# Side-chain changes in a nanobody designed against a UPF0033 domain-containing protein

Target, the UPF0033 domain-containing protein: MTATGDPFPQPAKTLDCVGLYCPEPVFRTREEITSVPVGQILEVLADDPASESDIKSWAKHAGHELISIEKVKGGFRFLIRRLV

Starting nanobody (VHH): EVQLVESGGGLVQPGRSLTLSCAASGFKSSFGWSGWYRQAPGKQRELVAAILGSVTEYADSVKGRFTISRDNAKNSIYLQMNSLRPEDTALYYCAREKLYSFSERKLYWGQGTQVTVSS

The predicted pose of the binder on its target:
Amino acid sequence: MTATGDPFPQPAKTLDCVGLYCPEPVFRTREEITSVPVGQILEVLADDPASESDIKSWAKHAGHELISIEKVKGGFRFLIRRLV
Amino acid sequence: EVQLVESGGGLVQPGRSLTLSCAASGFKSSFGWSGWYRQAPGKQRELVAAILGSVTEYADSVKGRFTISRDNAKNSIYLQMNSLRPEDTALYYCAREKLYSFSERKLYWGQGTQVTVSS
């Protein structure tokens, strides 16, 4: 259930890493996810091409679920569910 | 242009099952969130089920009876509705979200398919 009635479920937090280069987006993602309650979703925005593989690999090894990576105009949108 | 076409609605007896389908055309990339809404006469539209990747969400009133699924190759989503009850009677809408940029999100709706559950 959402708070607005029509929109789909929203992430608990959004981390904006647009304009940052490897390894900064993955380092900030690692830090930020600790503030997201277990079971909830962190949205990460990034435009460095290395971020796709970096964040994907980090989420797997950290034991979180990478729900999706969407390529959009201007970069990538990651949705990561905190599992631990 | 993106078009969503629902099918599978109809008149069924209580306890029976239906499968709703929603096919998307005019779009080559994947969607973000997708799901099914329903609206009964005189009631507000409500989210029934939503799917994003491996994540599913359901309204409490349908949990355990309805299952949402996705077929990316056919660019379609489905709603399997089991153990149907008269209160499930509604116009069912497919909705799918596409993120075009970090600041541009569009929500696409189908025209709806009627599900009527009655003796």

The site on the target comprised a set of β-strands and neighboring loops. Initially, binder Trp33 in CDR1 lay against target Phe8 and Pro9, CDR2 covered target Ile67 and Leu79, and CDR3 reached the turn around target Lys73. Numbering is sequential along each chain and follows no antibody scheme, and all changes were to the binder. Every structure and outcome described here is a model prediction rather than an experimental finding.

## 1. Positions 50, 52, 101 and 102

Threonine in place of Ala50, phenylalanine in place of Leu52, isoleucine in place of Ser101 and leucine in place of Phe102 were strongly disfavored by the calculation. Originally, Ala50 had met target Phe8, Leu52 had covered target Ile67 and Leu79, and Phe102 had occupied a patch around target Leu45. The variant could not be placed reliably, so no single change could be blamed. The starting design remained the current lead.

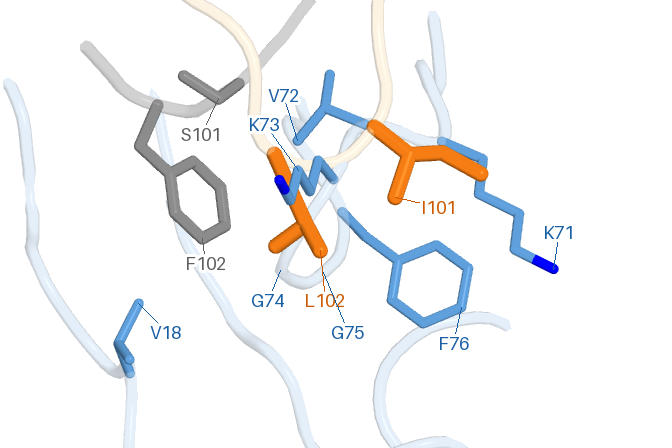
Leucine in place of Phe102 and isoleucine in place of Ser101, overlaid on the earlier pose near target Val72 and Phe76, with old side chains gray, new ones orange and target residues blue. Here and below, any dashes link polar atoms that lie close in one sampled model; a bond that most other predictions lack is treated as absent in the text.

## 2. Position 31

Proline in place of Phe31 performed about as well as the current lead in silico and was not kept. Phenylalanine had lacked a stable partner, whereas proline rested against target Ser68 and Glu70. The added contact brought no evident benefit.

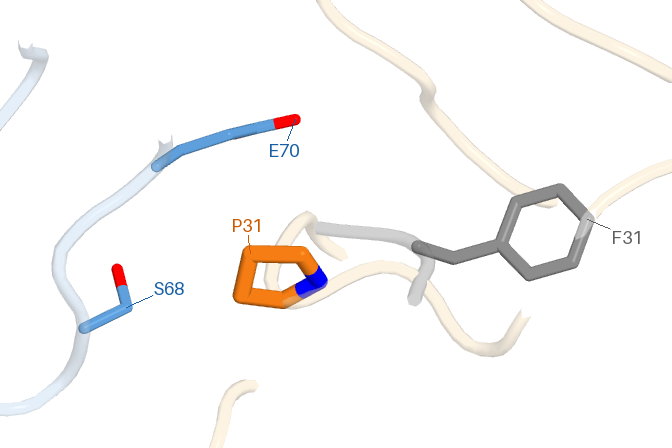
Proline in place of Phe31 near target Ser68 and Glu70, with the old binder overlaid on the new pose.

## 3. Position 99

Tyrosine in place of Leu99 was favored by the calculation and carried forward. Leucine had touched target Val72 and Arg77; tyrosine lay against that arginine and also hydrogen-bonded to it. A ring bearing a hydroxyl may suit the flat, polar guanidinium group better than an aliphatic chain does. Binder Trp109 also gained contact with target Pro7.

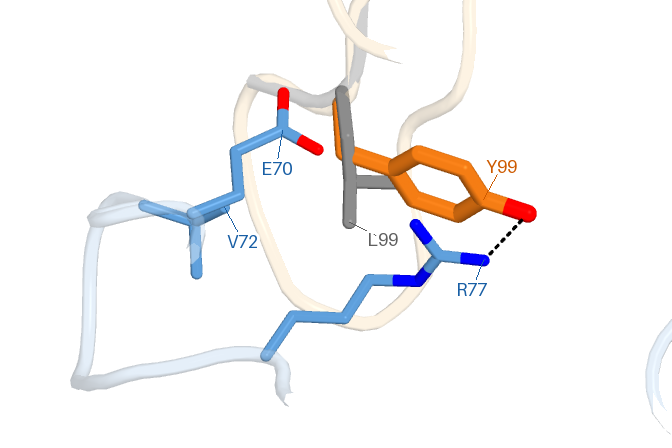
Tyrosine in place of Leu99, with target Glu70, Val72 and Arg77.

## 4. Position 102

With glycine in place of Phe102, the variant underperformed the current lead in silico by a wide margin. The ring had contacted target Val18, Leu45, Val72 and Gly74 through Phe76, and without it no dependable binding arrangement emerged. This largely nonpolar patch probably needs a hydrophobic side chain to cover it.

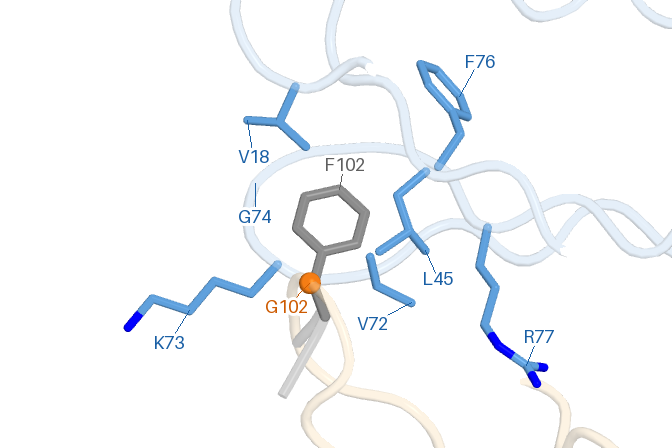
Glycine in place of Phe102, with target Val18, Leu45, Val72 and Phe76.

## 5. Positions 31, 102 and 107

A variant with serine in place of Phe31, leucine in place of Phe102 and threonine in place of Leu107 outperformed the current lead in silico and replaced it. Where Phe31 had only grazed target Glu70, serine hydrogen-bonded to target Glu70 and Arg77 through both backbone and side chain. Leu102 gave up target Val18 but held the rest of the patch and formed a main-chain hydrogen bond with target Lys73. Thr107 kept target Pro7 while releasing target Phe8.

Elsewhere, binder Tyr37, Leu47 and Arg105 engaged target Met1, Phe8 and Gln10, respectively. The new hydrogen bonds plausibly helped, although no change was tested alone.

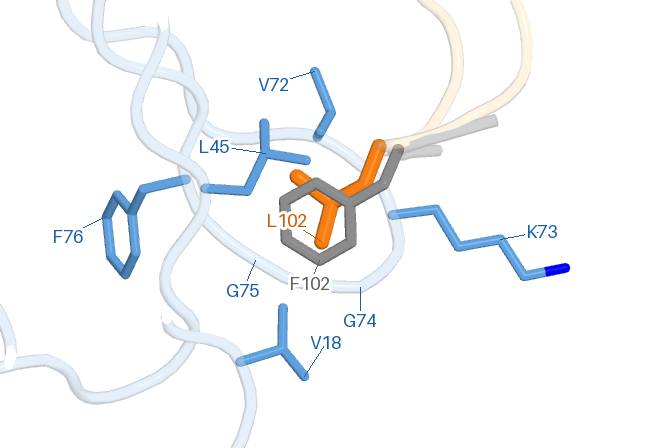
Leucine in place of Phe102, with target Leu45, Val72, Lys73 and Phe76.

## 6. Positions 30, 54, 97 and 100

Aspartate in place of both Ser30 and Ser54, arginine in place of Glu97 and leucine in place of Tyr100 were heavily disfavored by the calculation. Ser54 had hydrogen-bonded to target Glu65 and Arg81, whereas aspartate put a negative charge beside that glutamate. Position 100 lost its backbone bond to target Lys73, and framework contacts with target Met1 and Phe8 disappeared. These costs may have outweighed a new salt bridge from Arg97 to target Asp6.

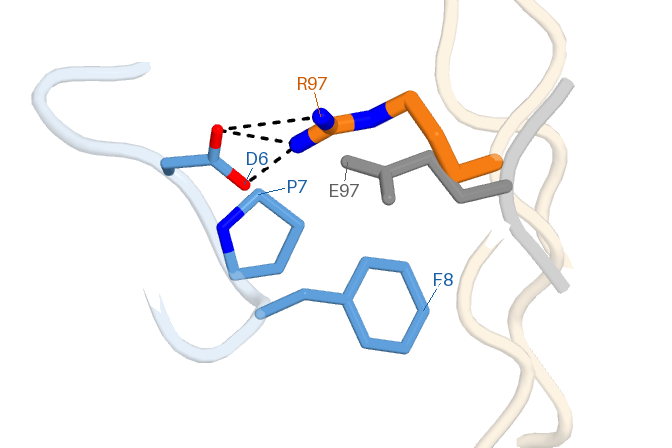
Arginine in place of Glu97, with target Asp6, Pro7 and Phe8.

## 7. Position 30

Threonine in place of Ser30 was neither favored nor disfavored by the calculation, and the current lead stood. Both small hydroxyl residues merely brushed target Ser68 and Glu70, while binder Tyr37 lost its packing against target Met1.

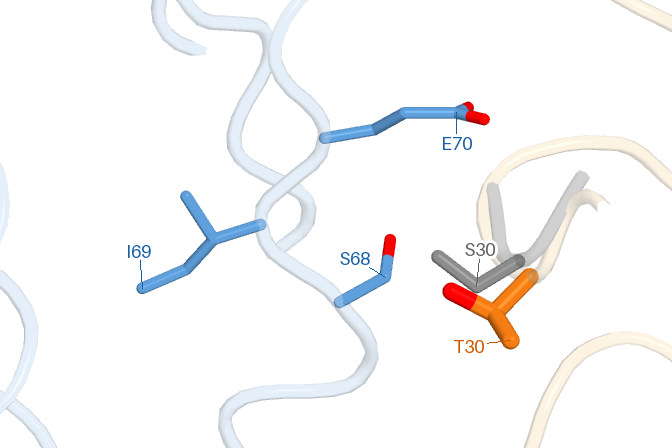
Threonine in place of Ser30, with target Ser68, Ile69 and Glu70.

## 8. Positions 32, 54, 100 and 105

Combining threonine in place of Gly32, aspartate in place of Ser54, leucine in place of Tyr100 and tyrosine in place of Arg105 gave a variant that greatly underperformed in silico. Positions 54 and 100 again lost their hydrogen bonds, and Thr32 scarcely reached target Glu70. Arg105 had formed a salt bridge with target Asp6 and a hydrogen bond with target Gln10; tyrosine only hydrogen-bonded to the former. The combined loss of polar pairing was a likely cause.

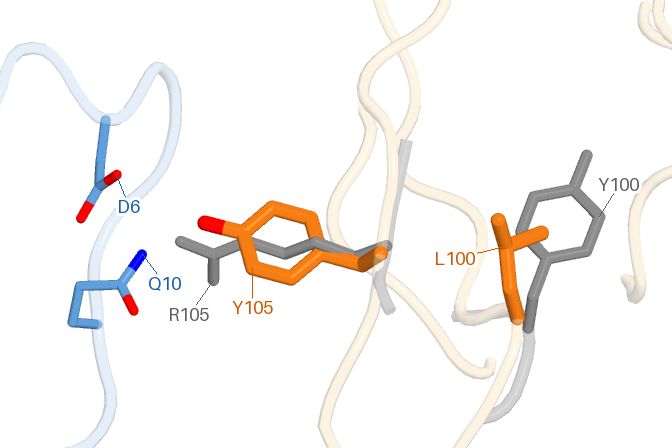
Tyrosine in place of Arg105 and leucine in place of Tyr100, with target Asp6 and Gln10.

## 9. Positions 28, 30, 57 and 98

Threonine in place of both Lys28 and Ser30, phenylalanine in place of Glu57 and glutamine in place of Lys98 were favored by the calculation, and this variant became the current lead. Thr30 gained a backbone hydrogen bond to target Glu70, and binder Leu102 reached target Arg77. Phe57 met target Pro9 as glutamate had, perhaps offering a better nonpolar match. Positions 28 and 98 still made little or no contact. Because Thr30 alone had been neutral, the gain probably required at least one accompanying change.

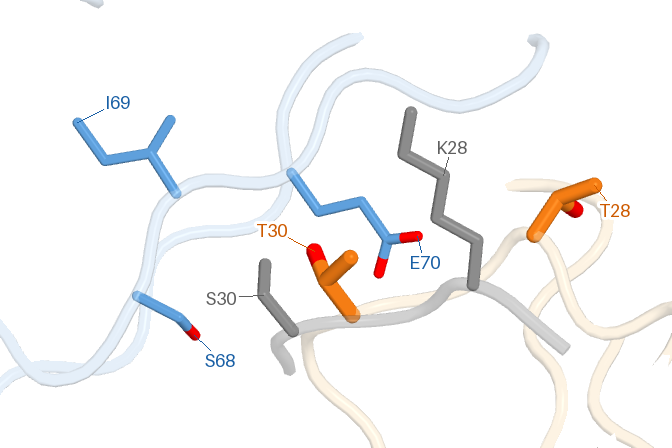
Threonine in place of Ser30 and Lys28, with target Ser68, Ile69 and Glu70.

## 10. Positions 32, 53 and 55

With valine in place of both Gly32 and Gly53 and tryptophan in place of Val55, the design outperformed the current lead in silico, and all three changes were kept. Val55 had rested on target Ile67, whereas tryptophan spanned target Pro9, Gln10, Pro11, Ile41 and Leu79. Val53 took over target Ile67, and Val32 had no persistent partner.

Binder Thr30 and Ser54 added hydrogen bonds to target Glu70 and Arg81, respectively, although Ser29 and Ser31 lost some contacts. The broad indole may have helped by bridging the target's N-terminal loop and strands, but its contribution was not isolated.

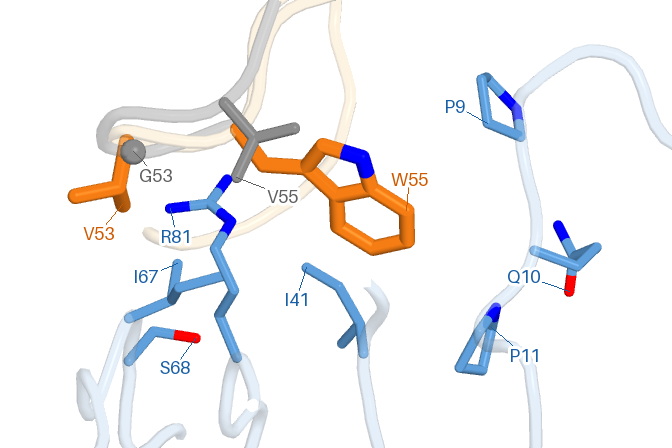
Tryptophan in place of Val55 and valine in place of Gly53, with target Pro9, Pro11, Ile41 and Ile67.

## 11. Positions 34, 52, 96 and 99

Tryptophan in place of Ser34, isoleucine in place of Leu52, lysine in place of Arg96 and histidine in place of Tyr99 underperformed severely in silico. Ile52 sat more loosely on target Leu79 than leucine had, while positions 34 and 96 stayed marginal. His99 kept target Arg77 and hydrogen-bonded to target Glu70, but binder Thr30 and Ser31 lost their bonds to that glutamate. Histidine may have competed with CDR1 for the same partner.

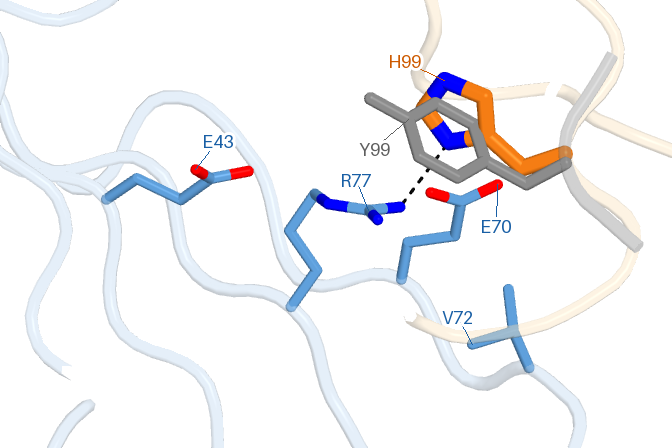
Histidine in place of Tyr99, with target Glu43, Glu70, Val72 and Arg77.

## 12. Position 100

Glutamate in place of Tyr100 was strongly disfavored by the calculation. Both residues only skimmed target Lys73, so local contacts did not explain the result. Farther away, binder Ser54 lost its bonds to target Glu65 and Arg81, and Trp55 left target Pro9, suggesting a wider shift in the pose.

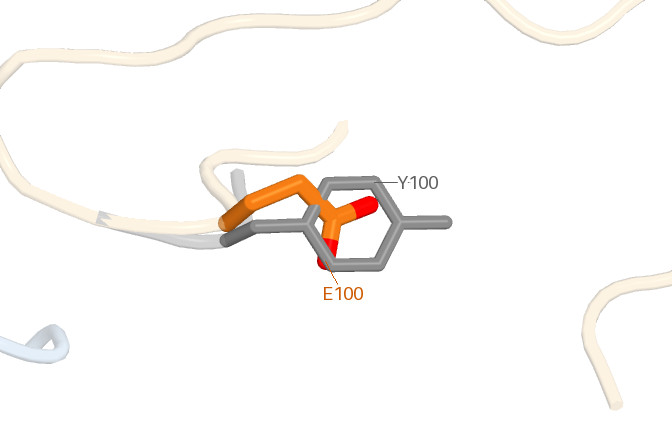
Glutamate in place of Tyr100, with no target residue near enough to be drawn.

## 13. Position 107

The variant with tryptophan in place of Thr107 underperformed by a large margin in silico. Tryptophan retained target Pro7 and added target Asp6, but binder Leu47 and Ala50 came away from target Phe8, and Thr30 lost a bond to target Glu70. The bulky ring may have disturbed the seating of the target's N-terminal loop.

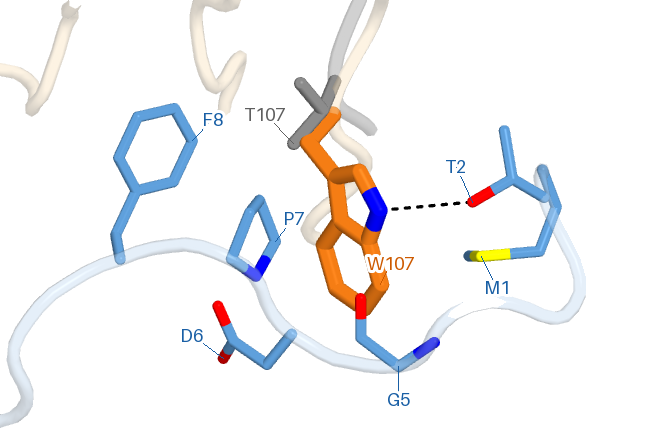
Tryptophan in place of Thr107, with target Met1, Asp6, Pro7 and Phe8.

## 14. Positions 55, 97, 100 and 105

Valine in place of Trp55, glutamine in place of Glu97, leucine in place of Tyr100 and tyrosine in place of Arg105 were together disfavored by the calculation. Valine made only glancing contact where tryptophan had packed broadly, and Tyr105 lost arginine's bonds to target Asp6 and Gln10. Contacts at positions 97 and 100 were unchanged. Either loss could have contributed.

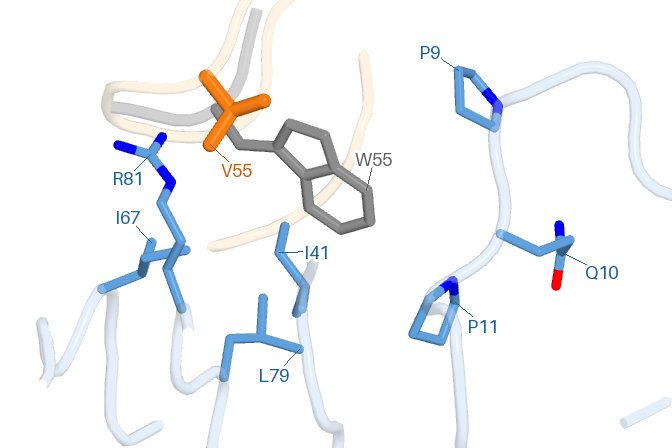
Valine in place of Trp55, with target Pro9, Pro11, Ile41 and Leu79.

## 15. Positions 29, 54 and 105

A variant carrying lysine in place of Ser29, leucine in place of Ser54 and tyrosine in place of Arg105 greatly underperformed in silico. No trustworthy complex was predicted. Ser29 had been peripheral, but Ser54 had bonded to target Glu65 and Arg81, and Arg105 to target Asp6 and Gln10. Removing both polar side chains may have been too costly.

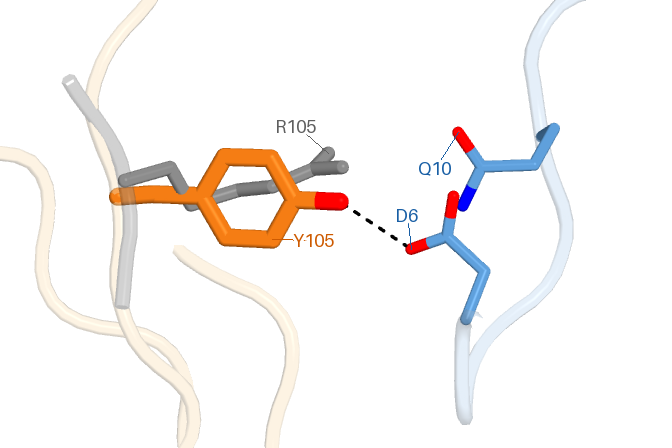
Tyrosine in place of Arg105, with target Asp6 and Gln10.

## 16. Positions 30, 97, 101 and 105

Arginine in place of both Thr30 and Ser101, tyrosine in place of Glu97 and glycine in place of Arg105 were heavily disfavored by the calculation. The replaced residues had engaged target Glu70, Lys73, Phe8, Asp6 and Gln10, spanning much of the site. The variant's position on the target was uncertain, leaving the cause unresolved.

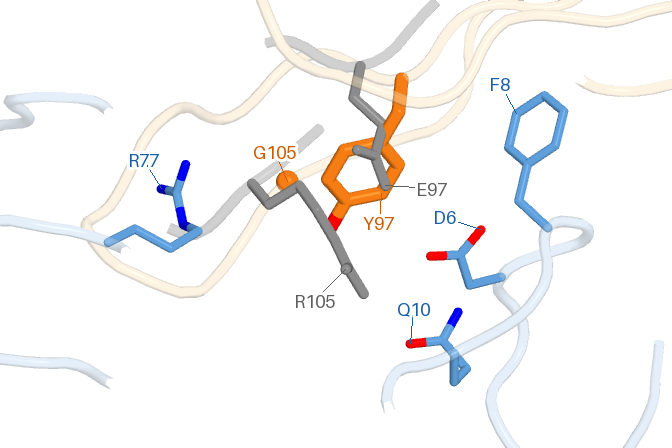
Tyrosine in place of Glu97 and glycine in place of Arg105, with target Asp6, Phe8, Gln10 and Arg77.

## 17. Positions 55, 98 and 107

With valine in place of Trp55, glutamate in place of Gln98 and aspartate in place of Thr107, the design underperformed the current lead in silico. Valine fell back onto target Ile67, and binder Ser54 lost its backbone bond to target Arg81. Position 98 remained without a steady partner, and Asp107 kept target Pro7. Losing the indole was again a plausible cause, though the added negative charge could also have mattered.

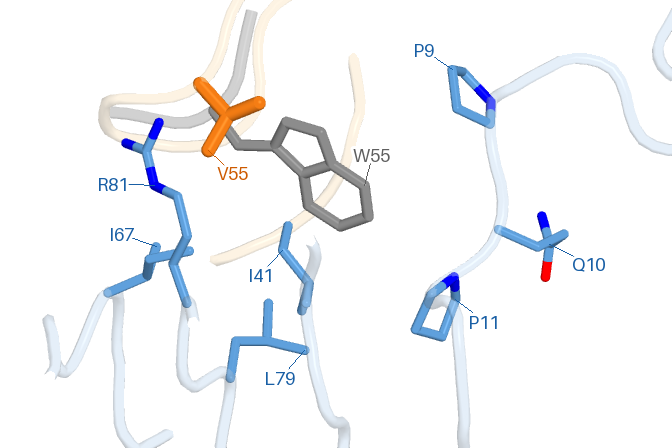
Valine in place of Trp55, with target Pro9, Ile41, Ile67 and Arg81.

## 18. Position 33

Phenylalanine in place of Trp33 was strongly disfavored by the calculation. It still lay against target Phe8 and Pro9 but, having no ring NH, lost the hydrogen bond to that proline's backbone. Binder Trp55 also lost target Gln10 and Pro11, and Ser54 its bond to target Arg81. Trp33 probably helped hold the target loop in position for CDR2.

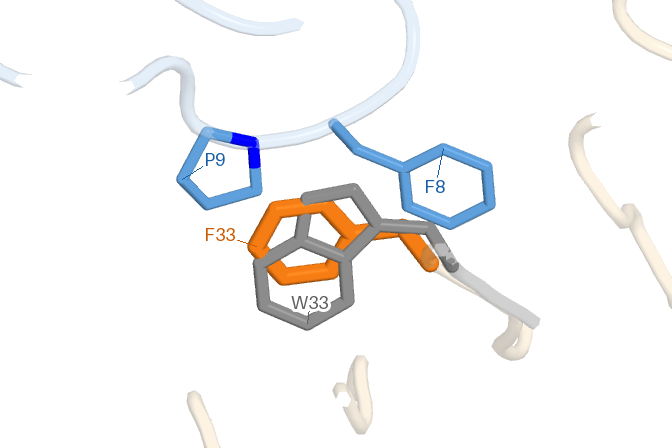
Phenylalanine in place of Trp33, with target Phe8 and Pro9.

## The resulting design and the target's preferences

Variant 10, which incorporated the changes from variants 3, 5 and 9, was the best overall. It far outperformed the starting design in silico, and its interface was predicted with confidence.

Final nanobody: EVQLVESGGGLVQPGRSLTLSCAASGFTSTSVWSGWYRQAPGKQRELVAAILVSWTFYADSVKGRFTISRDNAKNSIYLQMNSLRPEDTALYYCAREQYYSLSERKTYWGQGTQVTVSS

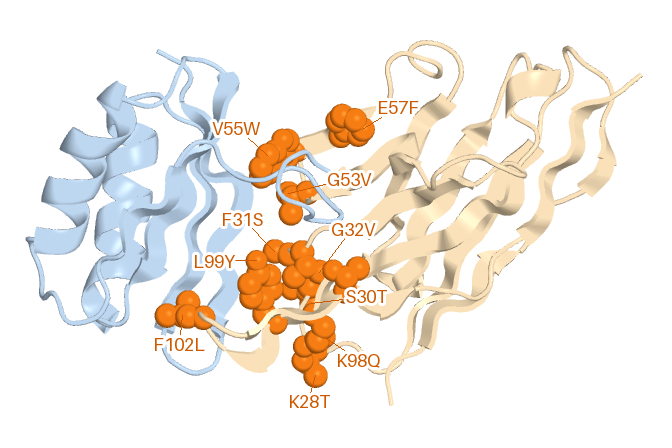
The whole final complex, with the target pale blue, the binder pale orange and side chains that differ from the start as orange spheres.

The predictions favored a binder that enclosed target Phe8 and Pro9, with tryptophan at position 33 supplying both packing and a hydrogen bond, supported by binder Leu47, Ala50, Phe57, Ala95 and Glu97. In CDR2, the preferred combination had a large aromatic at 55, with aliphatic residues at 52 and 53 over target Leu79 and Ile67. Position 102 called for a hydrophobic side chain, leucine or phenylalanine, against target Leu45 and Val72.

Around this packing, the favored designs matched the target's charged residues: small hydroxyl residues at 30 and 31 beside target Glu70, serine at 54 for target Glu65 and Arg81, tyrosine at 99 for target Arg77, and arginine at 105 for target Asp6. Many of these preferences were inferred from combined changes.

Single changes gave the clearest predictions of what to avoid: phenylalanine at 33, glutamate at 100, glycine at 102 and tryptophan at 107. Combined changes also argued against aspartate at 54, shrinking Trp55 and replacing Arg105.